Edits to a nanobody against a Streptococcus equi LytR/AlgR family response regulator

Target sequence: MALCDDNKAFATAVEDLLYQYNQLVPVELDIYEDPCQLIQSLSNDYHIFLLDIEMDNMSGIALAEHIRKDNLSAIIIFLTSHKEYMENIFHVQTFDYLIKPLNEPYFFECLNRALRVLELDKNFLPFHLATPTIA

Starting nanobody (VHH) sequence: QVQLVETGGGLVQPGGSLKLSCAASGSTSSIFEYGWYRQAPGKQRELVATMGKSGGTFSEDSVKGRFTISRDNAKNTVYLQMNSLKPEDTAVYYCNALSLRGGLRRYWGQGTQVTVSS

Predicted complex (target, then binder):
């Protein structure tokens, strides 16, 4: 799992939540404060991306579009302080959209759903139906 | 509520240069990110470069070092300086703006043709 978010306090909060979650299912987290560093590390073959939308050099939306260029099967979850962004993110095949600060039950349910999809789809059903520009 | 108009496309020889312009009008204060995308014949539209509100930039590996995104805030205009052009850079180039006010909205220009051929 890769988190891309330039807020260190939020990244620490995600690590703390995953520590509690990992008592049931082992999930490793790599944290990237800079979208360019995540892009340089895409060879690590992440199955789940947690992407902040409001990053300066490259928005989480543009980063998701870059990831989808070569990876149609990865799960992308957007993180934001603004619930009104939800209606316009589906063009990048978004799995879920979580509001900051993270609520533990909702975050764990999101991860449970994501892991369930990965178990079912990892061999058969890649996400390759759309690019950001196909409508 | 944002309008984008691209200019500066044309025909150039390999190794040549072009500078694309994207004039933004309307509710431009809400724009968080400008981007340049391109679509070659028979291919999907792809990201070329982005610029955030504070001036941070990203460029795709295929154009890094050759293409530079910049802006003039006083003119609400974003530029793409394209140097060392190659035939594979032939595409329609689209300006894009991402607005965060009132929801997440993406606005597109009409596109400008860039053709690189001998």
């Amino acid at each position: 799992m890769a988190l891309c978010d330039d807020n260190k306090a939020f990244a620490t909060a995600v690590e703390d939540l995953l520590y509690q979650y990992n008592q049931l299912v082992p999930v490793e987290l790599d944290i990237y404060e800079d979208p360019c560093q995540l892009i340089q590390s895409l060879s690590n073959d992440y199955h789940i991306f947690l992407l902040d939308i409001e990053m300066d050099n490259m928005s989480g939306i543009a980063l998701a579009e870059h990831i989808r260029k070569d990876n149609l099967s990865a799960i992308i979850i957007f993180l934001t302080s603004h619930k009104e962004y939800m209606e316009n993110i589906f063009h990048v095949q978004t799995f879920d959209y979580l509001i900051k600060p993270l609520n533990e039950p909702y975050f764990f349910e999101c991860l449970n759903r994501a892991l369930r999809v990965l178990e079912l789809d990892k061999n058969f059903l890649p996400f390759h139906l759309a690019t950001p520009t196909i409508a | 509520q944002v309008q984008l108009v691209e200019t500066g496309g044309g025909l150039v020889q390999p190794g040549g240069s072009l500078k694309l312009s994207c004039a933004a009008s309307g509710s431009t204060s809400s724009i968080f990110e400008y981007g340049w995308y391109r679509q070659a014949p028979g291919k999907q539209r792809e990201l070329v470069a982005t610029m955030g509100k504070s001036g941070g930039t990203f460029s795709e590996d295929s154009v890094k070092g050759r293409f530079t995104i910049s802006r003039d805030n006083a003119k609400n205009t974003v530029y793409l300086q394209m140097n060392s052009l190659k035939p594979e850079d032939t595409a329609v180039y689209y300006c894009n703006a991402l607005s965060l006010r009132g929801g997440l909205r993406r606005y597109w220009g009409q596109g400008t043709q860039v053709t690189v051929s001998s």

The site on this transcription factor combined a helical surface, including I61, E65, H66 and K69, with a loop spanning I53 to S59 and another around Y85. It was partly hydrophobic but carried acidic side chains at target E54, D56 and E65. The binder's CDR1 and CDR2 met the first loop, its framework met the helix, and CDR3 lay across target I61 and Y85.

All structures were computed, and every statement about binding is a prediction drawn from a modelled interface, not a measurement. Numbering is sequential along each chain, and residues below are the binder's unless marked as the target's.

1. S54R with L100S was predicted to boost binding over the starting design. In CDR2, R54 kept the backbone hydrogen bond to target D56 and replaced the serine's side-chain bond with packing. In CDR3, S100 stayed against target Y85 but left target E54, perhaps a poor neighbour for leucine. Neither edit was tested alone, and this variant became the working design.

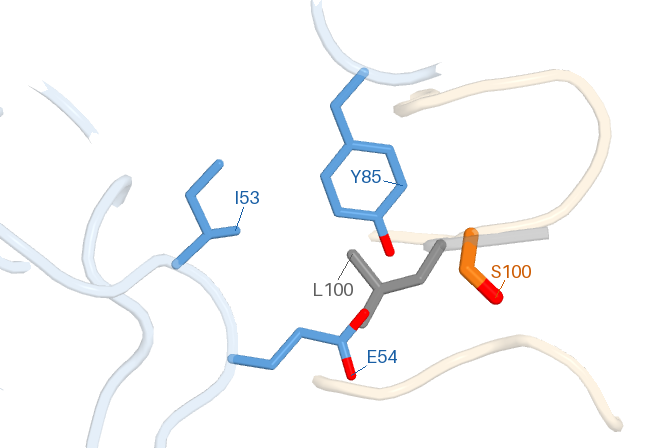
L100S is shown near target I53, E54 and Y85, with the old side chain gray, the new one orange and target residues blue. The close-ups each come from a single predicted structure, whose polar contacts are dashed; some don't hold up in repeat predictions, and the text doesn't count them.

2. Computed binding went up with L98R and R106E in CDR3. R98 packed against target I61 as leucine had, and took over the salt bridge to target E65 from position 106. Arginine's long stem and charged tip probably suited these adjacent partners, even though E106 put a like charge near target E65. Both edits entered the working design.

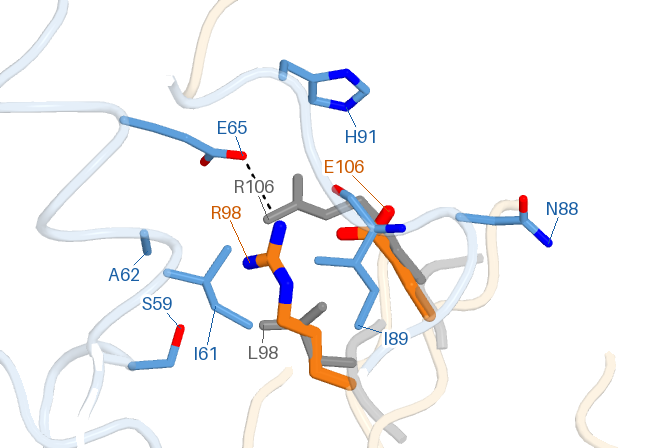
L98R and R106E are shown with target residues including I61, E65 and H91.

3. Predicted binding was much weaker with R98N and S100R. The short N98 only grazed target I61 and lost the salt bridge to target E65, which also lost its hydrogen bond from Y37. New salt bridges from R100 to target E54 and E84, and from R45 to target E65, apparently could not compensate. The edits were dropped.

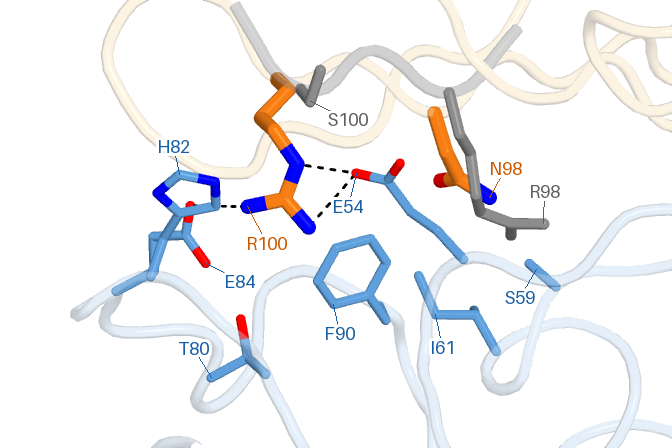
R98N and S100R are shown near target E54, I61, H82 and E84.

4. F32V with G56T was expected to reduce affinity greatly and was not kept. F32 in CDR1 had rested on target I53, E54 and S59, while the G56 backbone bonded to target D56. The variant could not be placed reliably, so its contacts were unknown.

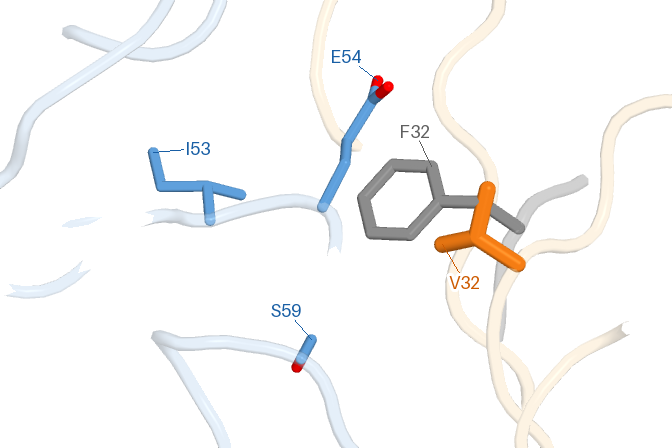
F32V is shown beside target I53, E54 and S59.

5. With G52N and R98Y, computed binding went down sharply, leaving the working design unchanged. G52 had only brushed target D56 and N57. No dependable binding geometry emerged, although tyrosine would lack the charge for R98's salt bridge to target E65.

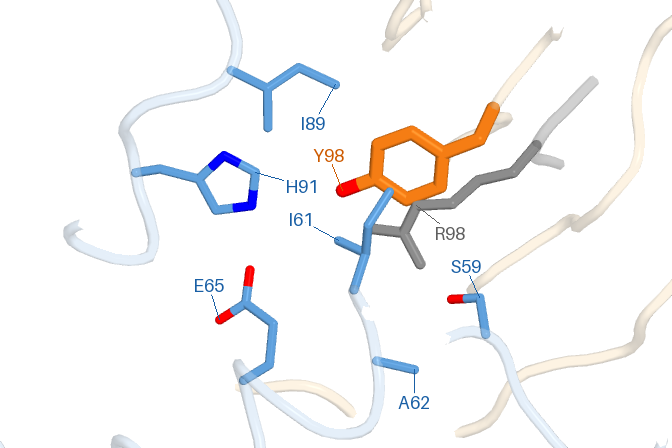
R98Y is shown with target residues including I61, A62 and E65.

6. F32K and G52P were predicted to diminish binding severely and were discarded. The complex was again too uncertain to interpret. Lysine may have fitted poorly where the ring met target I53, or proline may have distorted CDR2.

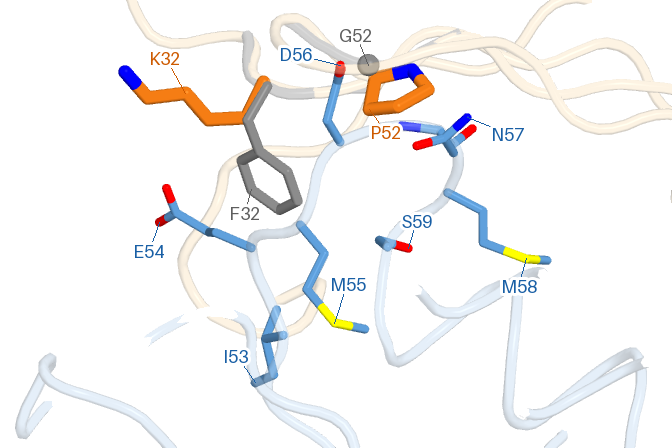
F32K and G52P are shown along target I53 to S59, with the variant laid onto the earlier design's pose.

7. F32Y with T50S gave far weaker predicted binding and was set aside. Y32 retained the ring's three partners. S50 kept the hydrogen bond to the target N57 backbone but, lacking threonine's methyl group, no longer packed against target M58. Framework contacts from L47 to target A62 and from E60 to target H66 also disappeared, suggesting a wider loosening.

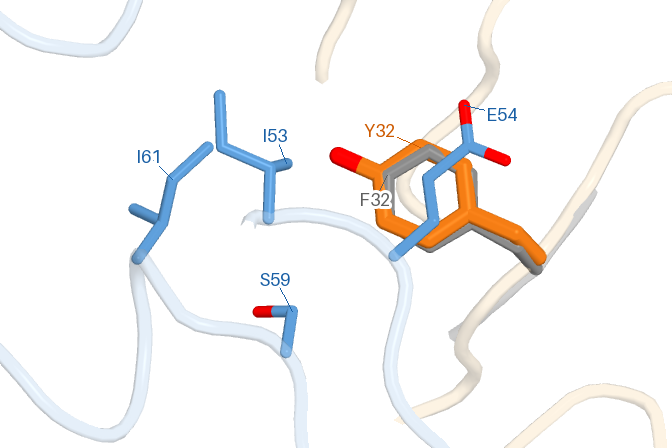
F32Y is shown beside target I53, E54, S59 and I61.

8. L104Q and E106Q were expected to reduce affinity. L104 had lain against target M86, whereas the polar Q104 found no lasting partner. Q106 removed the like charge near target E65, but the binder shifted, and F32 exchanged target I53 and E54 for target I61 and Y85. Neither edit was retained.

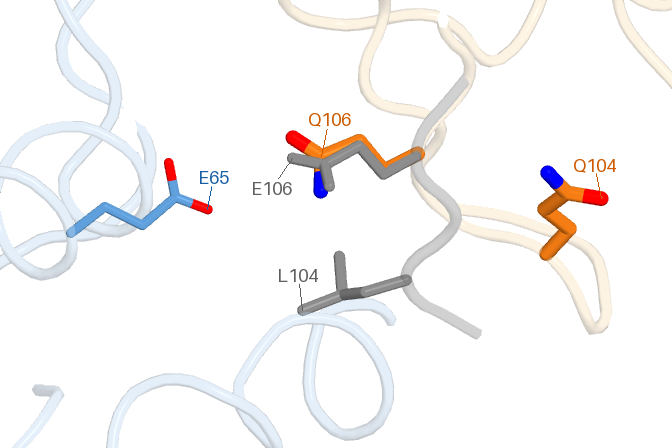
L104Q and E106Q are shown with target E65, with the old binder laid onto the new pose.

9. Computed binding fell steeply with K53Q and F58I, and the working design stood. K53 had made little contact, but F58 had covered target C36, I39, M58 and H66. Losing that broad ring was a plausible cause, though there was no reliable structure to confirm it.

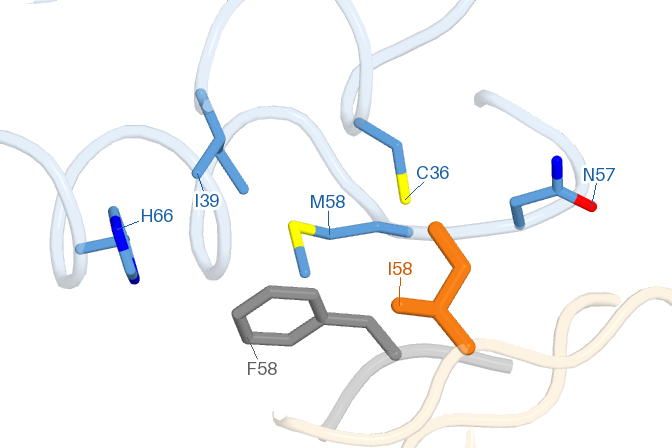
F58I is shown among target C36, I39, N57, M58 and H66.

10. G56F with S100R was predicted to diminish binding greatly and was dropped. F56 packed against target D56 and N57, and R100 formed a salt bridge with target E54. However, positions 54, 56 and 57 lost their backbone hydrogen bonds to that loop, while G52 gained one. The bulky ring may have disturbed the close fit of CDR2.

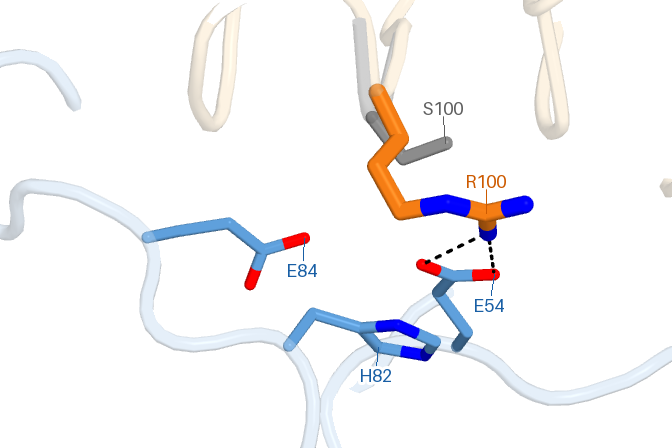
S100R is shown near target E54, H82 and E84.

11. Predicted binding was weaker with F32I and T50V, so neither was kept. I32 held on to target E54 but lost target I53 and S59. V50 packed against target M58 and A62, yet had no hydroxyl to bond with the target N57 backbone. Either loss could have contributed.

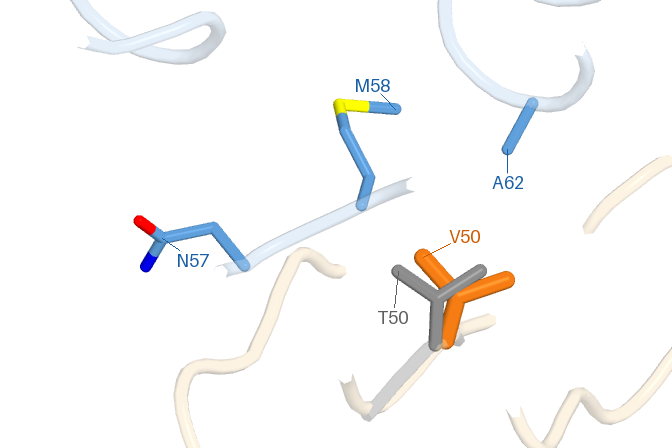
T50V is shown beside target N57, M58 and A62.

12. F58R and S100E lowered computed binding and were discarded. R58 lost target H66 and brought a charge to the nonpolar patch of target C36, I39 and M58. E100 gained a hydrogen bond to target H82 but sat close to target E54, where repulsion may have offset that gain.

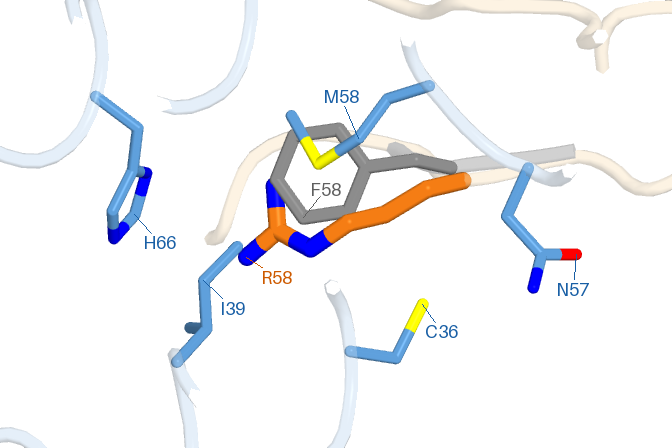
F58R is shown among target C36, I39, N57, M58 and H66.

13. S30G with R54K was expected to enhance affinity. Position 30 had no persistent target contact before or after. K54 preserved the packing and backbone bond with target D56 but lacked a salt bridge that R54 had made to target D6. L104 gained packing against target H82. These contacts did not clearly explain the improvement, and both edits joined the working design.

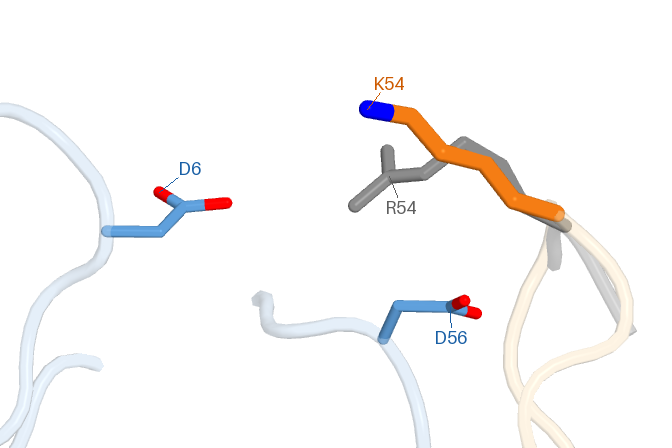
R54K is shown with target D6 and D56.

14. Predicted binding was much weaker after T57A and F58M, which were not carried forward. A57 lost the backbone hydrogen bond to target N57. Methionine still reached target C36 and M58 but not target I39 or H66, suggesting that a flexible chain covered this patch less well than a ring.

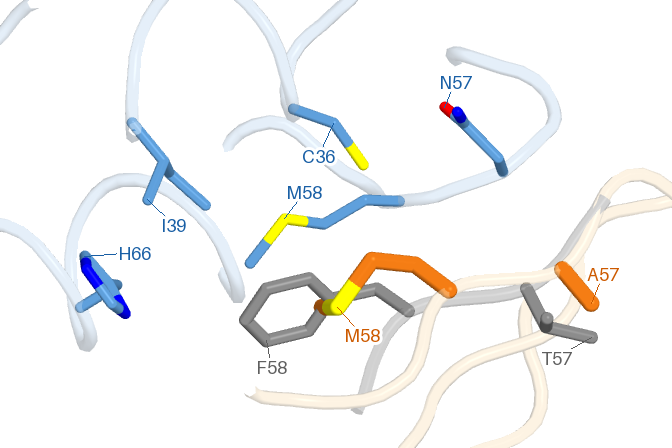
T57A and F58M are shown near target C36, I39, N57, M58 and H66.

15. Computed binding went down with R98L and E106R, which restored the starting residues. L98 still touched target I61, and the salt bridge to target E65 returned to position 106. In the working design, however, E106 had by now settled against target I89 and H91, hydrogen-bonding to the latter, and those contacts vanished. R98 and E106 were retained, their advantage probably being that they engaged both areas at once.

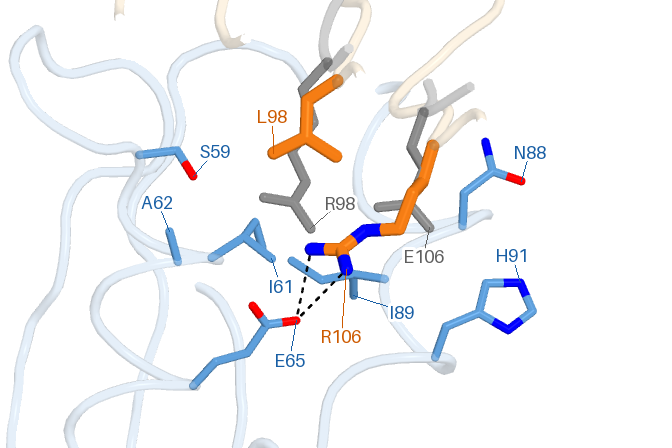
R98L and E106R are shown near target I61, E65, I89 and H91.

16. T57Y and S100Q were predicted to diminish binding and were set aside. Y57 kept the backbone bond to target N57, and Q100 added hydrogen bonds to target E54 and H82. Meanwhile L104 lost target H82 and E106 lost target I89, so the new bonds may have come at the expense of other CDR3 packing.

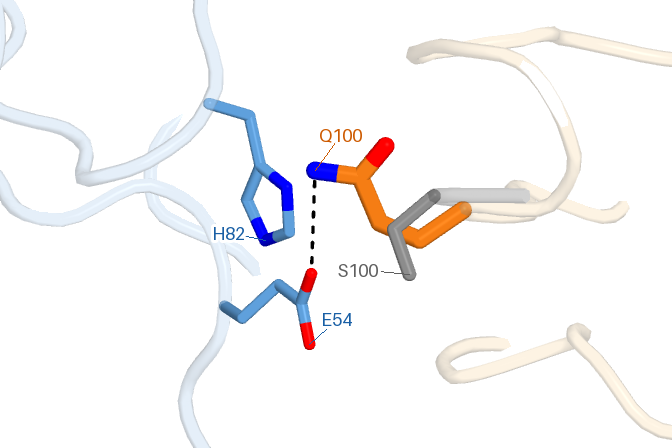
S100Q is shown beside target E54 and H82.

17. K53N with E106I was expected to reduce affinity substantially and was dropped. N53 gained a backbone hydrogen bond to target D56, but I106 kept none of glutamate's contacts with target I89 and H91. F32, L47 and F58 also lost some packing, which suggested that the effects spread across the interface.

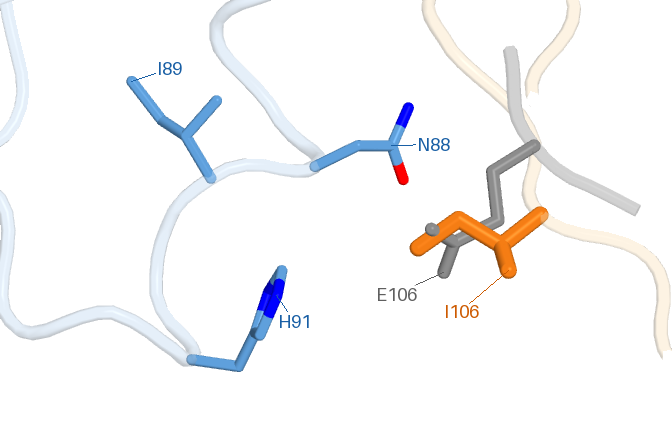
E106I is shown near target N88, I89 and H91.

The best design was variant 13, which differed from the start by S30G, S54K, L98R, L100S and R106E. Its predicted binding was far stronger than the starting design's, and its interface was modelled with moderate confidence.

Final sequence: QVQLVETGGGLVQPGGSLKLSCAASGSTSGIFEYGWYRQAPGKQRELVATMGKKGGTFSEDSVKGRFTISRDNAKNTVYLQMNSLKPEDTAVYYCNARSSRGGLREYWGQGTQVTVSS

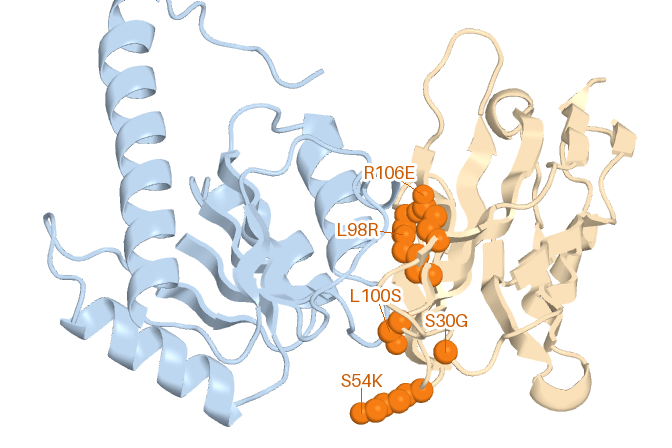
The whole final complex is shown with the target pale blue, the binder pale orange and side chains that differ from the start as orange spheres.

Because edits came in pairs, preferences at single positions remained inferences. The predictions favored phenylalanine at 32 against target I53, E54 and S59, phenylalanine at 58 over target C36, I39, M58 and H66, and leucine at 104 near target H82 and Y85. In CDR2 they favored T50, which offered both a hydroxyl and a methyl group, and K54, G56 and T57, whose backbones bonded to target D56 and N57. In CDR3 they favored arginine at 98 spanning target I61 and E65, glutamate at 106 beside target H91, and a small serine at 100. E33, Y37 and E60 supplied further polar contacts but were never varied.

The predictions argued against replacing either phenylalanine, enlarging G52 or G56, or removing the charge at 98. Long side chains at 100 also appeared best avoided, since variants that gained salt bridges or hydrogen bonds there all had weaker predicted binding.